# Reading a minibinder interface, side chain by side chain

The starting design is a 65-residue minibinder with three helices, the first two of which rest against the target. That target is a bacterial sequence annotated as pancreas/duodenum homeobox protein 1, possibly a single domain of it.

Target sequence: MVQKDFDNILTQEFLDELLPPERTDQFFDALYGDASEGAYDIRLEPISISGSRIVLAFNLLRRPDKCLVCSLTYGLPNVFSRHPLINIKGMVEKIKEAGIPAKKWRLGDTEENSPSLHVIPLYIDLD

Starting design: SRKEREYRRAARELAMQFRSFVRGNGGRITDELLDDMDAFALDFAGPEIARRYMRELRREYRRLR

Co-folded model of the target and the binder:
């Protein structure tokens, strides 16, 4: 299996189907009872793709007039790992159904890249 | 006591997350959801608090069934 085939599967369109933009408001509605209280949008994007490992990003993008730093995103990996609306187990199953031999997954710690962008890496080991 | 105050503080956070999990599961409380919540509580608050909280939660869930 070659890396090129994985790149053709893990397009941004495919990842947006796994985690649609609308999921962000659903997540905040579940958490706060009001989606407008959320400080960020959540988008799934590729970081790196190799024959042995895939790294995806949950990009947490600050909404206008909100404070991302105030949101304490360092605690989110524990929530995302198990929350039904994020559903990483289901995402990984769909990645497997698309032909990528995902074996194990885990989340890394939140990376505070800027006041407007925090990143939670999703590591997926192949084989 | 200090231990009881720590529990009450943690339990409020766990209750907020449990509500979020239930809402995210279509309002349904299932054994799988409770297992996911158990794992979260352990990671969030450690074994002593998690065991106490989840024991009470599972008892309440059984009453509602």
């Amino acid at each position: 299996m070659v890396q090129k085939d994985f790149d053709n599967i893990l397009t941004q369109e495919f990842l947006d189907e796994l985690l649609p933009p609308e999921r962000t408001d659903q997540f905040f509605d579940a958490l706060y009872g009001d989606a407008s209280e959320g400080a960020y949008d959540i988008r799934l994007e590729p970081i790196s793709i190799s024959g042995s490992r895939i790294v995806l990003a949950f990009n947490l993008l600050r909404r206008p007039d909100k404070c991302l730093v105030c949101s304490l995103t360092y605690g989110l990996p524990n929530v995302f790992s198990r929350h039904p609306l994020i559903n990483i187990k289901g995402m990984v199953e769909k990645i497997k159904e698309a032909g990528i031999p995902a074996k194990k997954w885990r989340l890394g710690d939140t990376e505070e890249n800027s006041p407007s962008l925090h990143v939670i890496p999703l590591y997926i080991d192949l084989d | 006591s200090r231990k009881e105050r720590e529990y009450r503080r943690a339990a409020r956070e766990l209750a907020m997350q449990f509500r979020s999990f239930v809402r995210g599961n279509g309002g349904r409380i299932t054994d799988e959801l409770l297992d996911d919540m158990d794992a979260f509580a352990l990671d969030f608050a450690g074994p002593e608090i998690a065991r106490r909280y989840m024991r009470e939660l599972r008892r309440e869930y059984r009453r509602l069934r």

All structures and binding outcomes here are computed predictions, not measurements.

On binder helix 1, Ser20 lies against target Leu31 and hydrogen bonds to target His83. Binder Phe21 rests on the target's Arg82, His83 and Pro84, where a helix gives way to a loop, and binder Arg23 leans on target Ala30 and hydrogen bonds to its backbone. On binder helix 2, Phe40 covers target Asn78 and Val79, while binder Ala39 touches target Arg82 and binder Asp43 forms a salt bridge with it.

Each design below adds mutations to the running best, initially the starting design, and is compared with it.

## The two helices facing target Arg82 and His83

What happens with Q17I, S20Y, R23W and D36Y together?

Prediction: This design binds more weakly. It removes the side chains through which binder Ser20 and Arg23 hydrogen bond to the target, and makes two lightly touching binder residues, Gln17 and Asp36, more hydrophobic. No reliable bound arrangement emerges. Lost polar contacts and aromatic crowding are plausible causes, but no single mutation can be blamed.

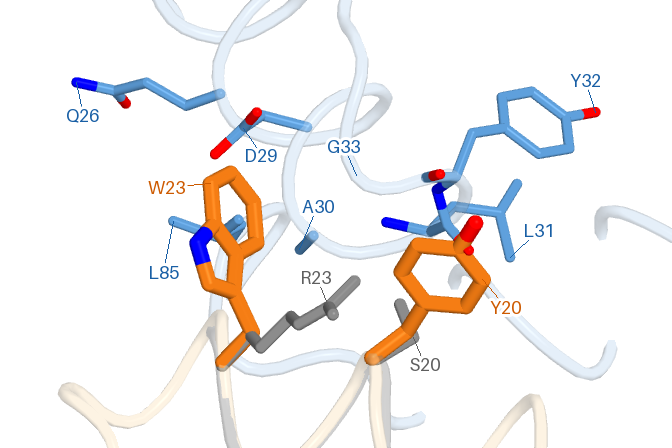
S20Y and R23W are overlaid on the earlier pose near target Ala30, Leu31 and Tyr32, with old side chains gray, new ones orange and target residues blue. Each close-up shows one of several predicted models, with close polar atoms joined by dashes; some don't hold up in repeat predictions, and the text doesn't count them.

How do F21Y and R23K fare?

Prediction: The effect is negative, and the binder's placement becomes uncertain. Tyrosine adds a hydroxyl to the ring that sits on target Arg82, His83 and Pro84. Lysine keeps the charge of binder Arg23 but has less reach and fewer hydrogen bond donors to offer target Ala30. Either difference could matter in a close fit.

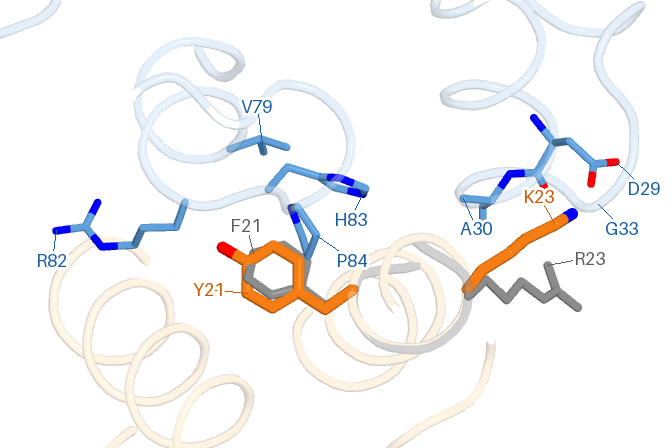
F21Y and R23K are superimposed on the earlier pose beside target Ala30, Arg82, His83 and Pro84.

What about F21L with L33F?

Prediction: Binding is expected to be weaker. Binder position 21 loses its flat aromatic face, while position 33 on helix 2, which only grazes target Pro84, gains one. There is no dependable complex to inspect, but the new ring apparently does not make up for the old.

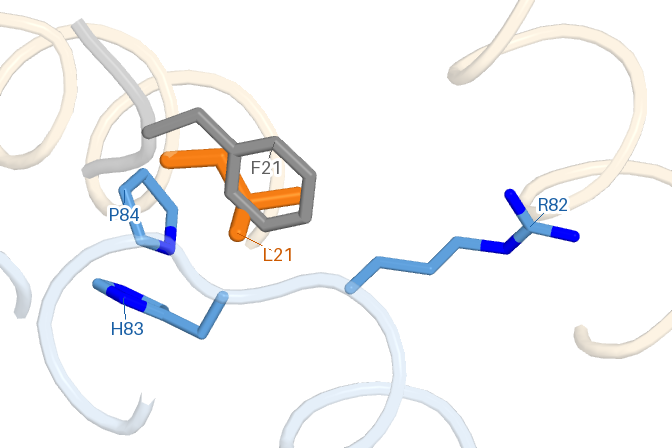
F21L is shown with target Arg82, His83 and Pro84.

What do K3R, G24A, A39K and D43E do as a set?

Prediction: Together they weaken binding and leave the docking unresolved. Binder Lys3 has no lasting target contact, but Gly24 sits near target Ala30 and the His83 to Leu85 loop, where even a methyl group may be crowded. On helix 2, A39K brings a positive charge toward target Arg82, and D43E lengthens that arginine's salt bridge partner. These contributions cannot be separated here.

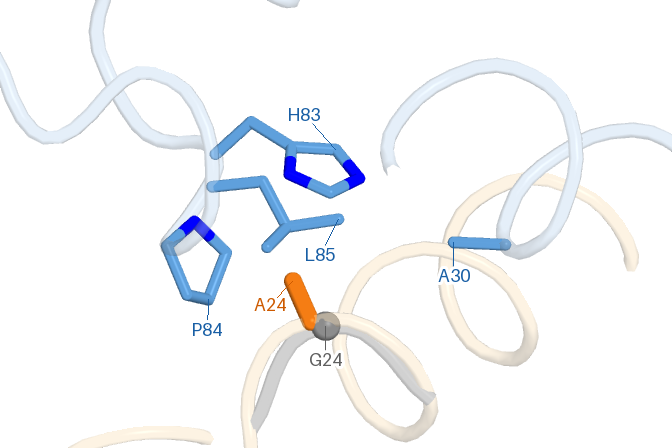
G24A is placed on the earlier pose among target Ala30, His83, Pro84 and Leu85.

How does the pair F21I and D36L compare?

Prediction: It binds more weakly, with no trustworthy placement. Isoleucine lacks the ring that binder Phe21 lays on the target, and its branching is less suited to a helix. D36L also removes a negative charge close to target Arg82. Both could contribute.

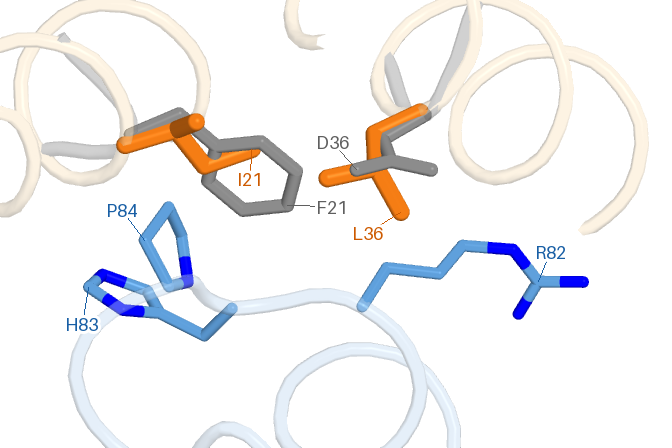
F21I and D36L are overlaid on the earlier pose next to target Arg82, His83 and Pro84.

What if F21L comes with G24N?

Prediction: The effect is again negative. These binder positions lie a helical turn apart, and both face target His83 and Pro84. The new contacts cannot be read reliably, but shrinking one side chain while enlarging its neighbor may spoil the match to that loop.

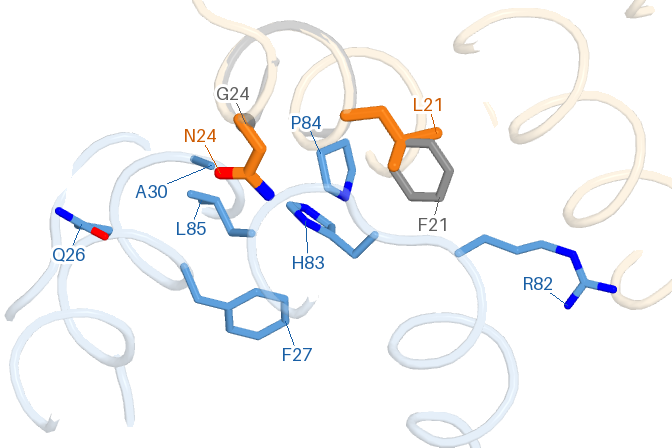
F21L and G24N appear on the earlier pose with target Phe27, Ala30 and Arg82 through Leu85.

What does S20L do alone?

Prediction: The design binds more weakly and has no settled position on the target. Leucine might seem a natural partner for target Leu31, but it has no hydroxyl to hydrogen bond with target His83. This single mutation suggests that binder position 20 needs serine's small size, its polarity, or both.

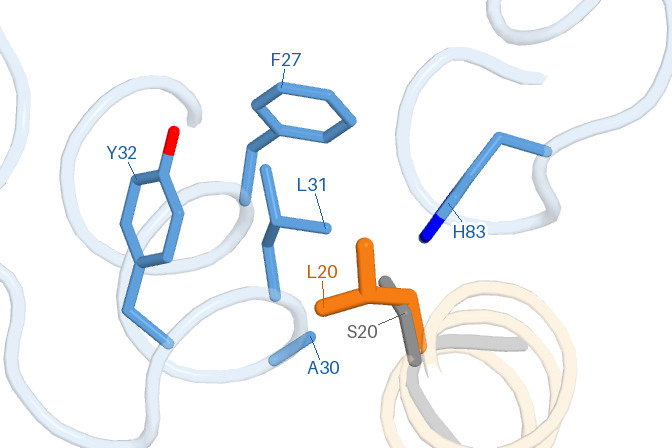
S20L is superimposed on the earlier pose near target Ala30, Leu31 and His83.

## Binder positions 15, 18 and 36

What is the effect of A15D?

Prediction: This design binds far more tightly and becomes the running best. Binder position 15, on helix 1, has no persistent target contact before or after, although binder Asp36 now settles against target Arg82. The contacts do not explain so large a gain. One possibility is that Asp15 steadies the helix by pairing with the binder's own Arg12 or Arg19, each about a turn away.

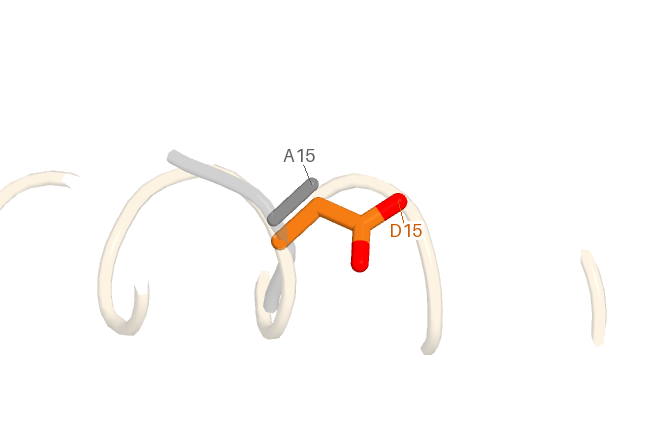
A15D is shown with no target residue close enough to draw.

With Asp15 in place, what do F18W and D36N do?

Prediction: The effect is positive, and both mutations are carried forward. Binder position 18 stays out of regular contact with the target. Binder Asn36 still lies against target Arg82 but gives up the salt bridge that Asp36 makes to target Lys89, and binder Ser20 loses its backbone hydrogen bond to target His83. Those losses do not account for a gain. Tryptophan may improve the binder's internal packing, though neither mutation is tested alone.

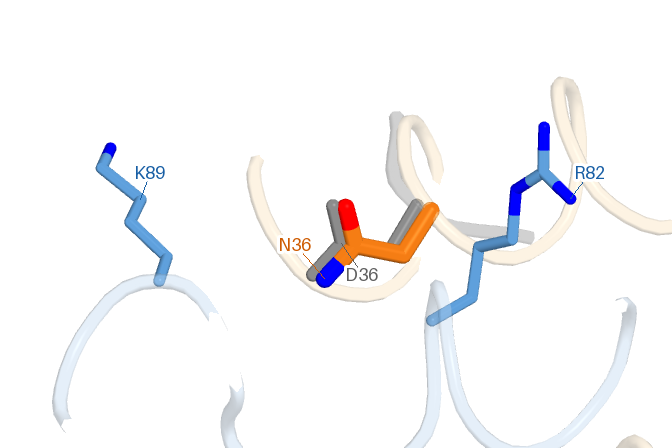
D36N is shown beside target Arg82 and Lys89.

## From target Ala30 across to Asn78

How does the running best respond to R23I and G24D?

Prediction: Binding becomes much weaker, and no convincing complex forms. In the running best, binder Arg23 hydrogen bonds to the backbone of target Ala30 and Leu31, which an isoleucine side chain cannot do. Aspartate at binder position 24 probably adds a second problem by pushing bulk and charge into a narrow space.

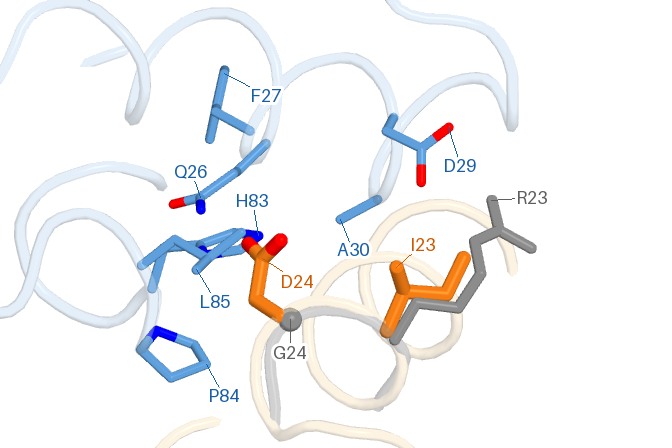
R23I and G24D are overlaid on the earlier pose near target Asp29, Ala30, His83 and Pro84.

What follows from F21Y, A39F, D43L and F44W?

Prediction: The effect is strongly negative. Binder Phe21, Ala39 and Asp43 all meet target Arg82, while binder Phe44 skims target Asn78. The variant's binding geometry is unclear, but removing the arginine's acidic partner and surrounding it with larger rings is likely a poor trade.

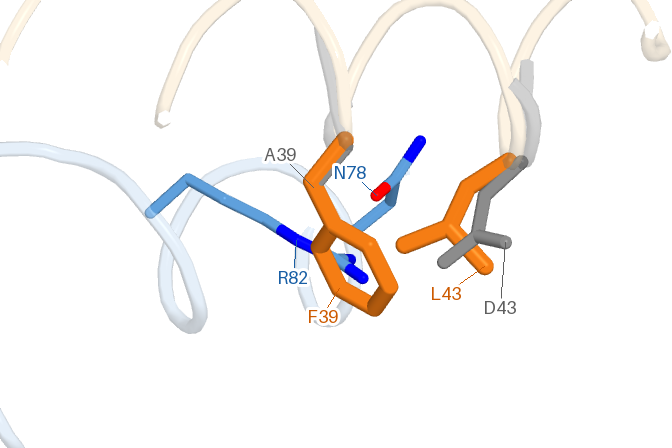
D43L and A39F are set on the earlier pose beside target Asn78 and Arg82.

Where do N36E and F44Y lead?

Prediction: The design binds more weakly. Binder Glu36 only brushes target Arg82, where asparagine sits firmly against it, and binder Tyr44 stays as marginal to target Asn78 as phenylalanine is. Binder Ser20 regains its backbone hydrogen bond to target His83, but binder Leu33 loses its packing against target Pro84. Close fit may count for more here than an extra negative charge.

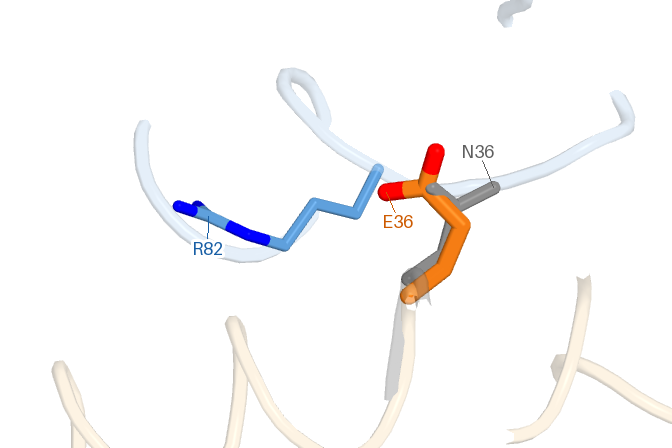
N36E is shown with target Arg82.

What about Q17W, G24T, L33F and D43Y?

Prediction: Much weaker binding is expected, with no well-defined placement. All four side chains grow. In the running best, binder Gln17 already meets target Val79 and binder Leu33 meets target Pro84, so there may be little room to fill. The design also loses the binder's glycine at 24 and its salt bridge to target Arg82.

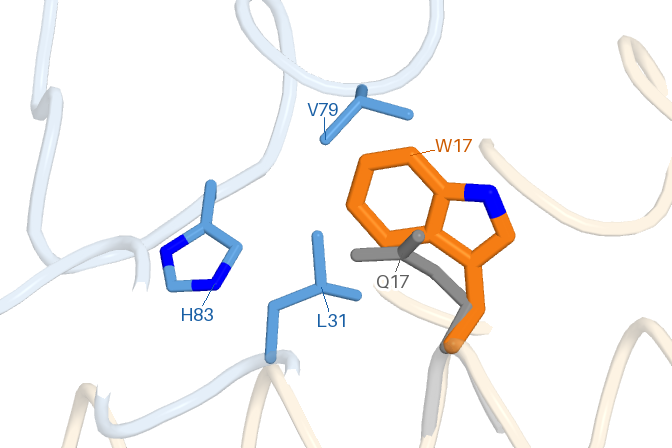
Q17W is superimposed on the earlier pose among target Leu31, Val79 and His83.

What changes with F44H and R65Q?

Prediction: Binding is essentially unchanged, and the running best stays. Histidine at binder position 44 makes the same glancing contact with target Asn78 as phenylalanine. The binder's last residue has no stable target contact in either form, so the result fits two peripheral positions.

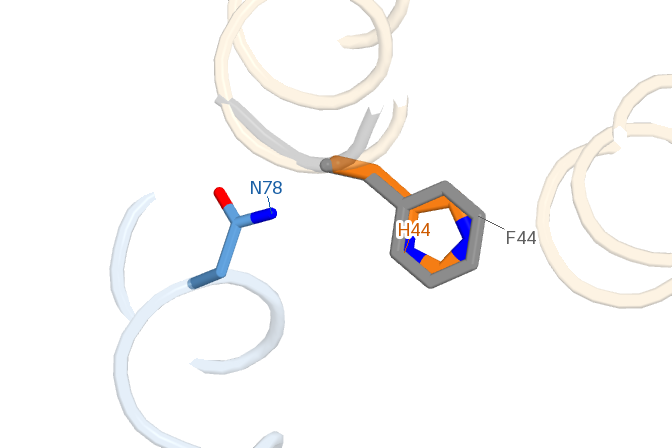
F44H is shown next to target Asn78.

How do A11K, D38E, D43E and F44H fare together?

Prediction: This design binds more tightly, and all four mutations enter the running best. Binder Glu43 keeps the salt bridge to target Arg82 and also reaches target Asn78. Binder positions 11 and 38 make no sustained target contact, His44 remains marginal, and Arg23 loses its hydrogen bond to the backbone of target Leu31.

Glutamate's extra reach is an appealing explanation, but D43E is not isolated, and the other mutations might help the fold. It also appears in the earlier, weaker design with K3R, G24A and A39K, so it guarantees no gain.

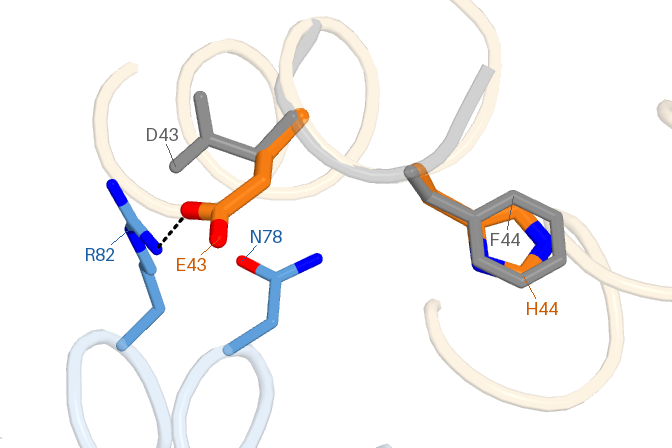
D43E and F44H are shown with target Asn78 and Arg82.

## Around binder positions 19, 24 and 39

What is the result of G24A, N36E, L42E and H44Y?

Prediction: The effect is large and negative, and the bound arrangement is uncertain. Glutamate at binder position 36 and tyrosine at 44 repeat a pairing already predicted to weaken binding, and G24A may crowd the target loop. Binder Leu42 has no regular target contact, but a charge there could disturb the binder's own packing.

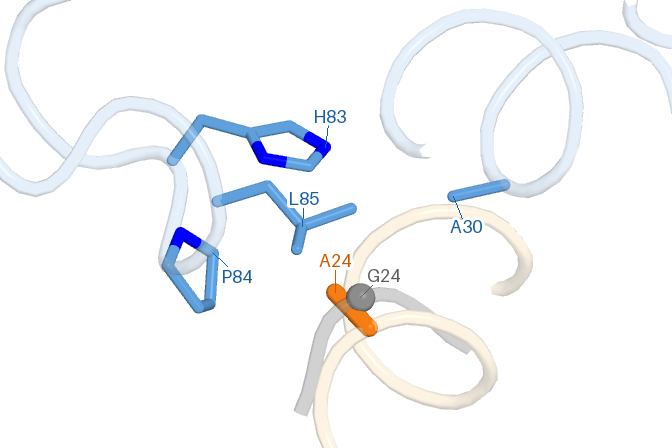
G24A is shown among target Ala30, His83, Pro84 and Leu85.

And G24A with A39K, R58K and L64F?

Prediction: This design binds far more weakly and cannot be placed reliably. Binder positions 58 and 64 lie on helix 3, outside the interface. Suspicion therefore falls on crowding at binder position 24 and on repulsion between binder Lys39 and target Arg82, though neither is established.

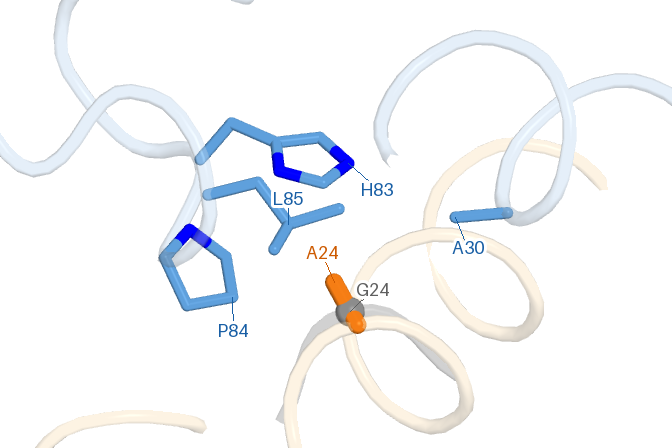
G24A is overlaid on the earlier pose beside target Ala30 and His83 through Leu85.

What does R19M do by itself?

Prediction: Binding is much weaker. Arginine and methionine at this helix 1 position both only graze target Ala30, so the contacts leave the drop unexplained. Binder Arg19 might stabilize its helix through Asp15, or its charge might be drawn to the acidic target from a distance.

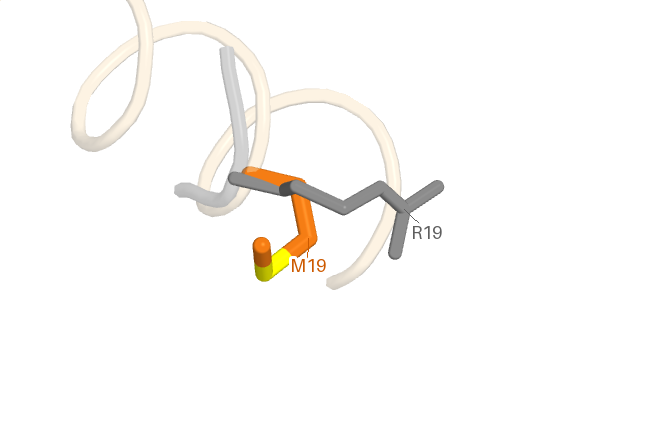
R19M is shown without target residues, as none is near enough to draw.

What does A39D do by itself?

Prediction: The effect is about neutral, and the mutation is not kept. Aspartate at binder position 39 rests against target Arg82 just as alanine does, without forming a salt bridge. Placing opposite charges near each other is apparently not enough to improve this site.

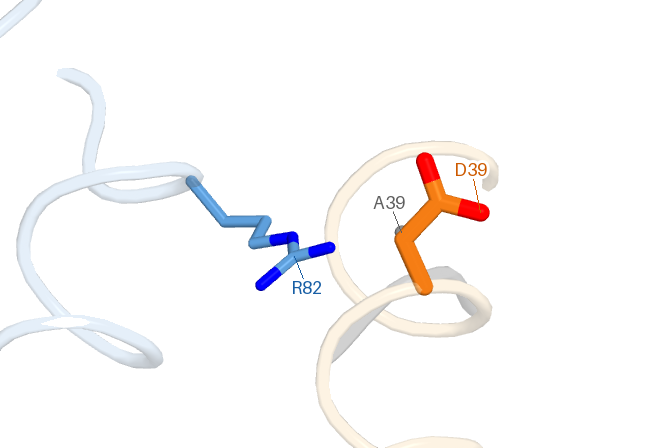
A39D is shown beside target Arg82.

## The interface as a whole

The best design overall carries A11K, A15D, F18W, D36N, D38E, D43E and F44H. It is predicted to bind far more tightly than the start, and its interface is modelled with confidence.

Final design: SRKEREYRRAKRELDMQWRSFVRGNGGRITDELLDNMEAFALEHAGPEIARRYMRELRREYRRLR

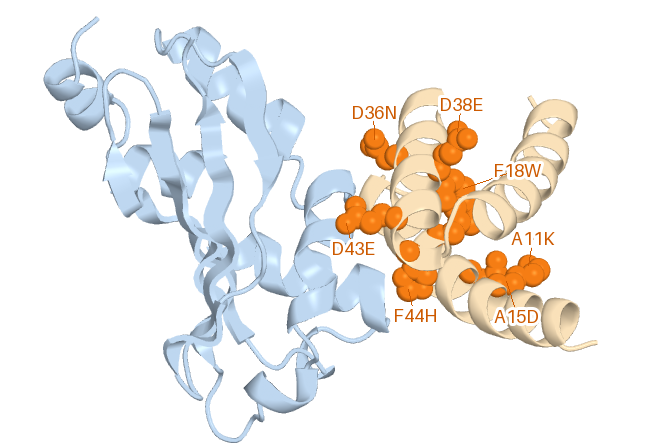
The final complex has the target in pale blue and the binder in pale orange, with side chains that differ from the start as orange spheres.

On binder helix 1, the predictions favor a small, polar Ser20 for target His83, the plain aromatic ring of Phe21 over target Arg82 to Pro84, and a long hydrogen bond donor, Arg23, for the backbone of target Ala30. They also favor glycine at binder position 24. Of these four, only position 20 is tested alone. Binder Gln17 and Asn25 extend the surface to target Val79 and Pro84.

On helix 2, they favor a close fit around target Arg82, supplied by the binder's Asn36, a small residue at 39, Phe40 and an acid at 43, with glutamate also reaching target Asn78. Binder Leu33 rests on target Pro84, and binder Glu32 pairs with target Lys89. Beyond the main contacts, single mutations strongly support keeping binder Asp15 and Arg19.

The predictions discourage adding bulky hydrophobic residues across this face, especially in place of hydrogen bonding side chains. They also disfavor designs that put a side chain at binder position 24, a lysine at 39 or an uncharged residue at 43.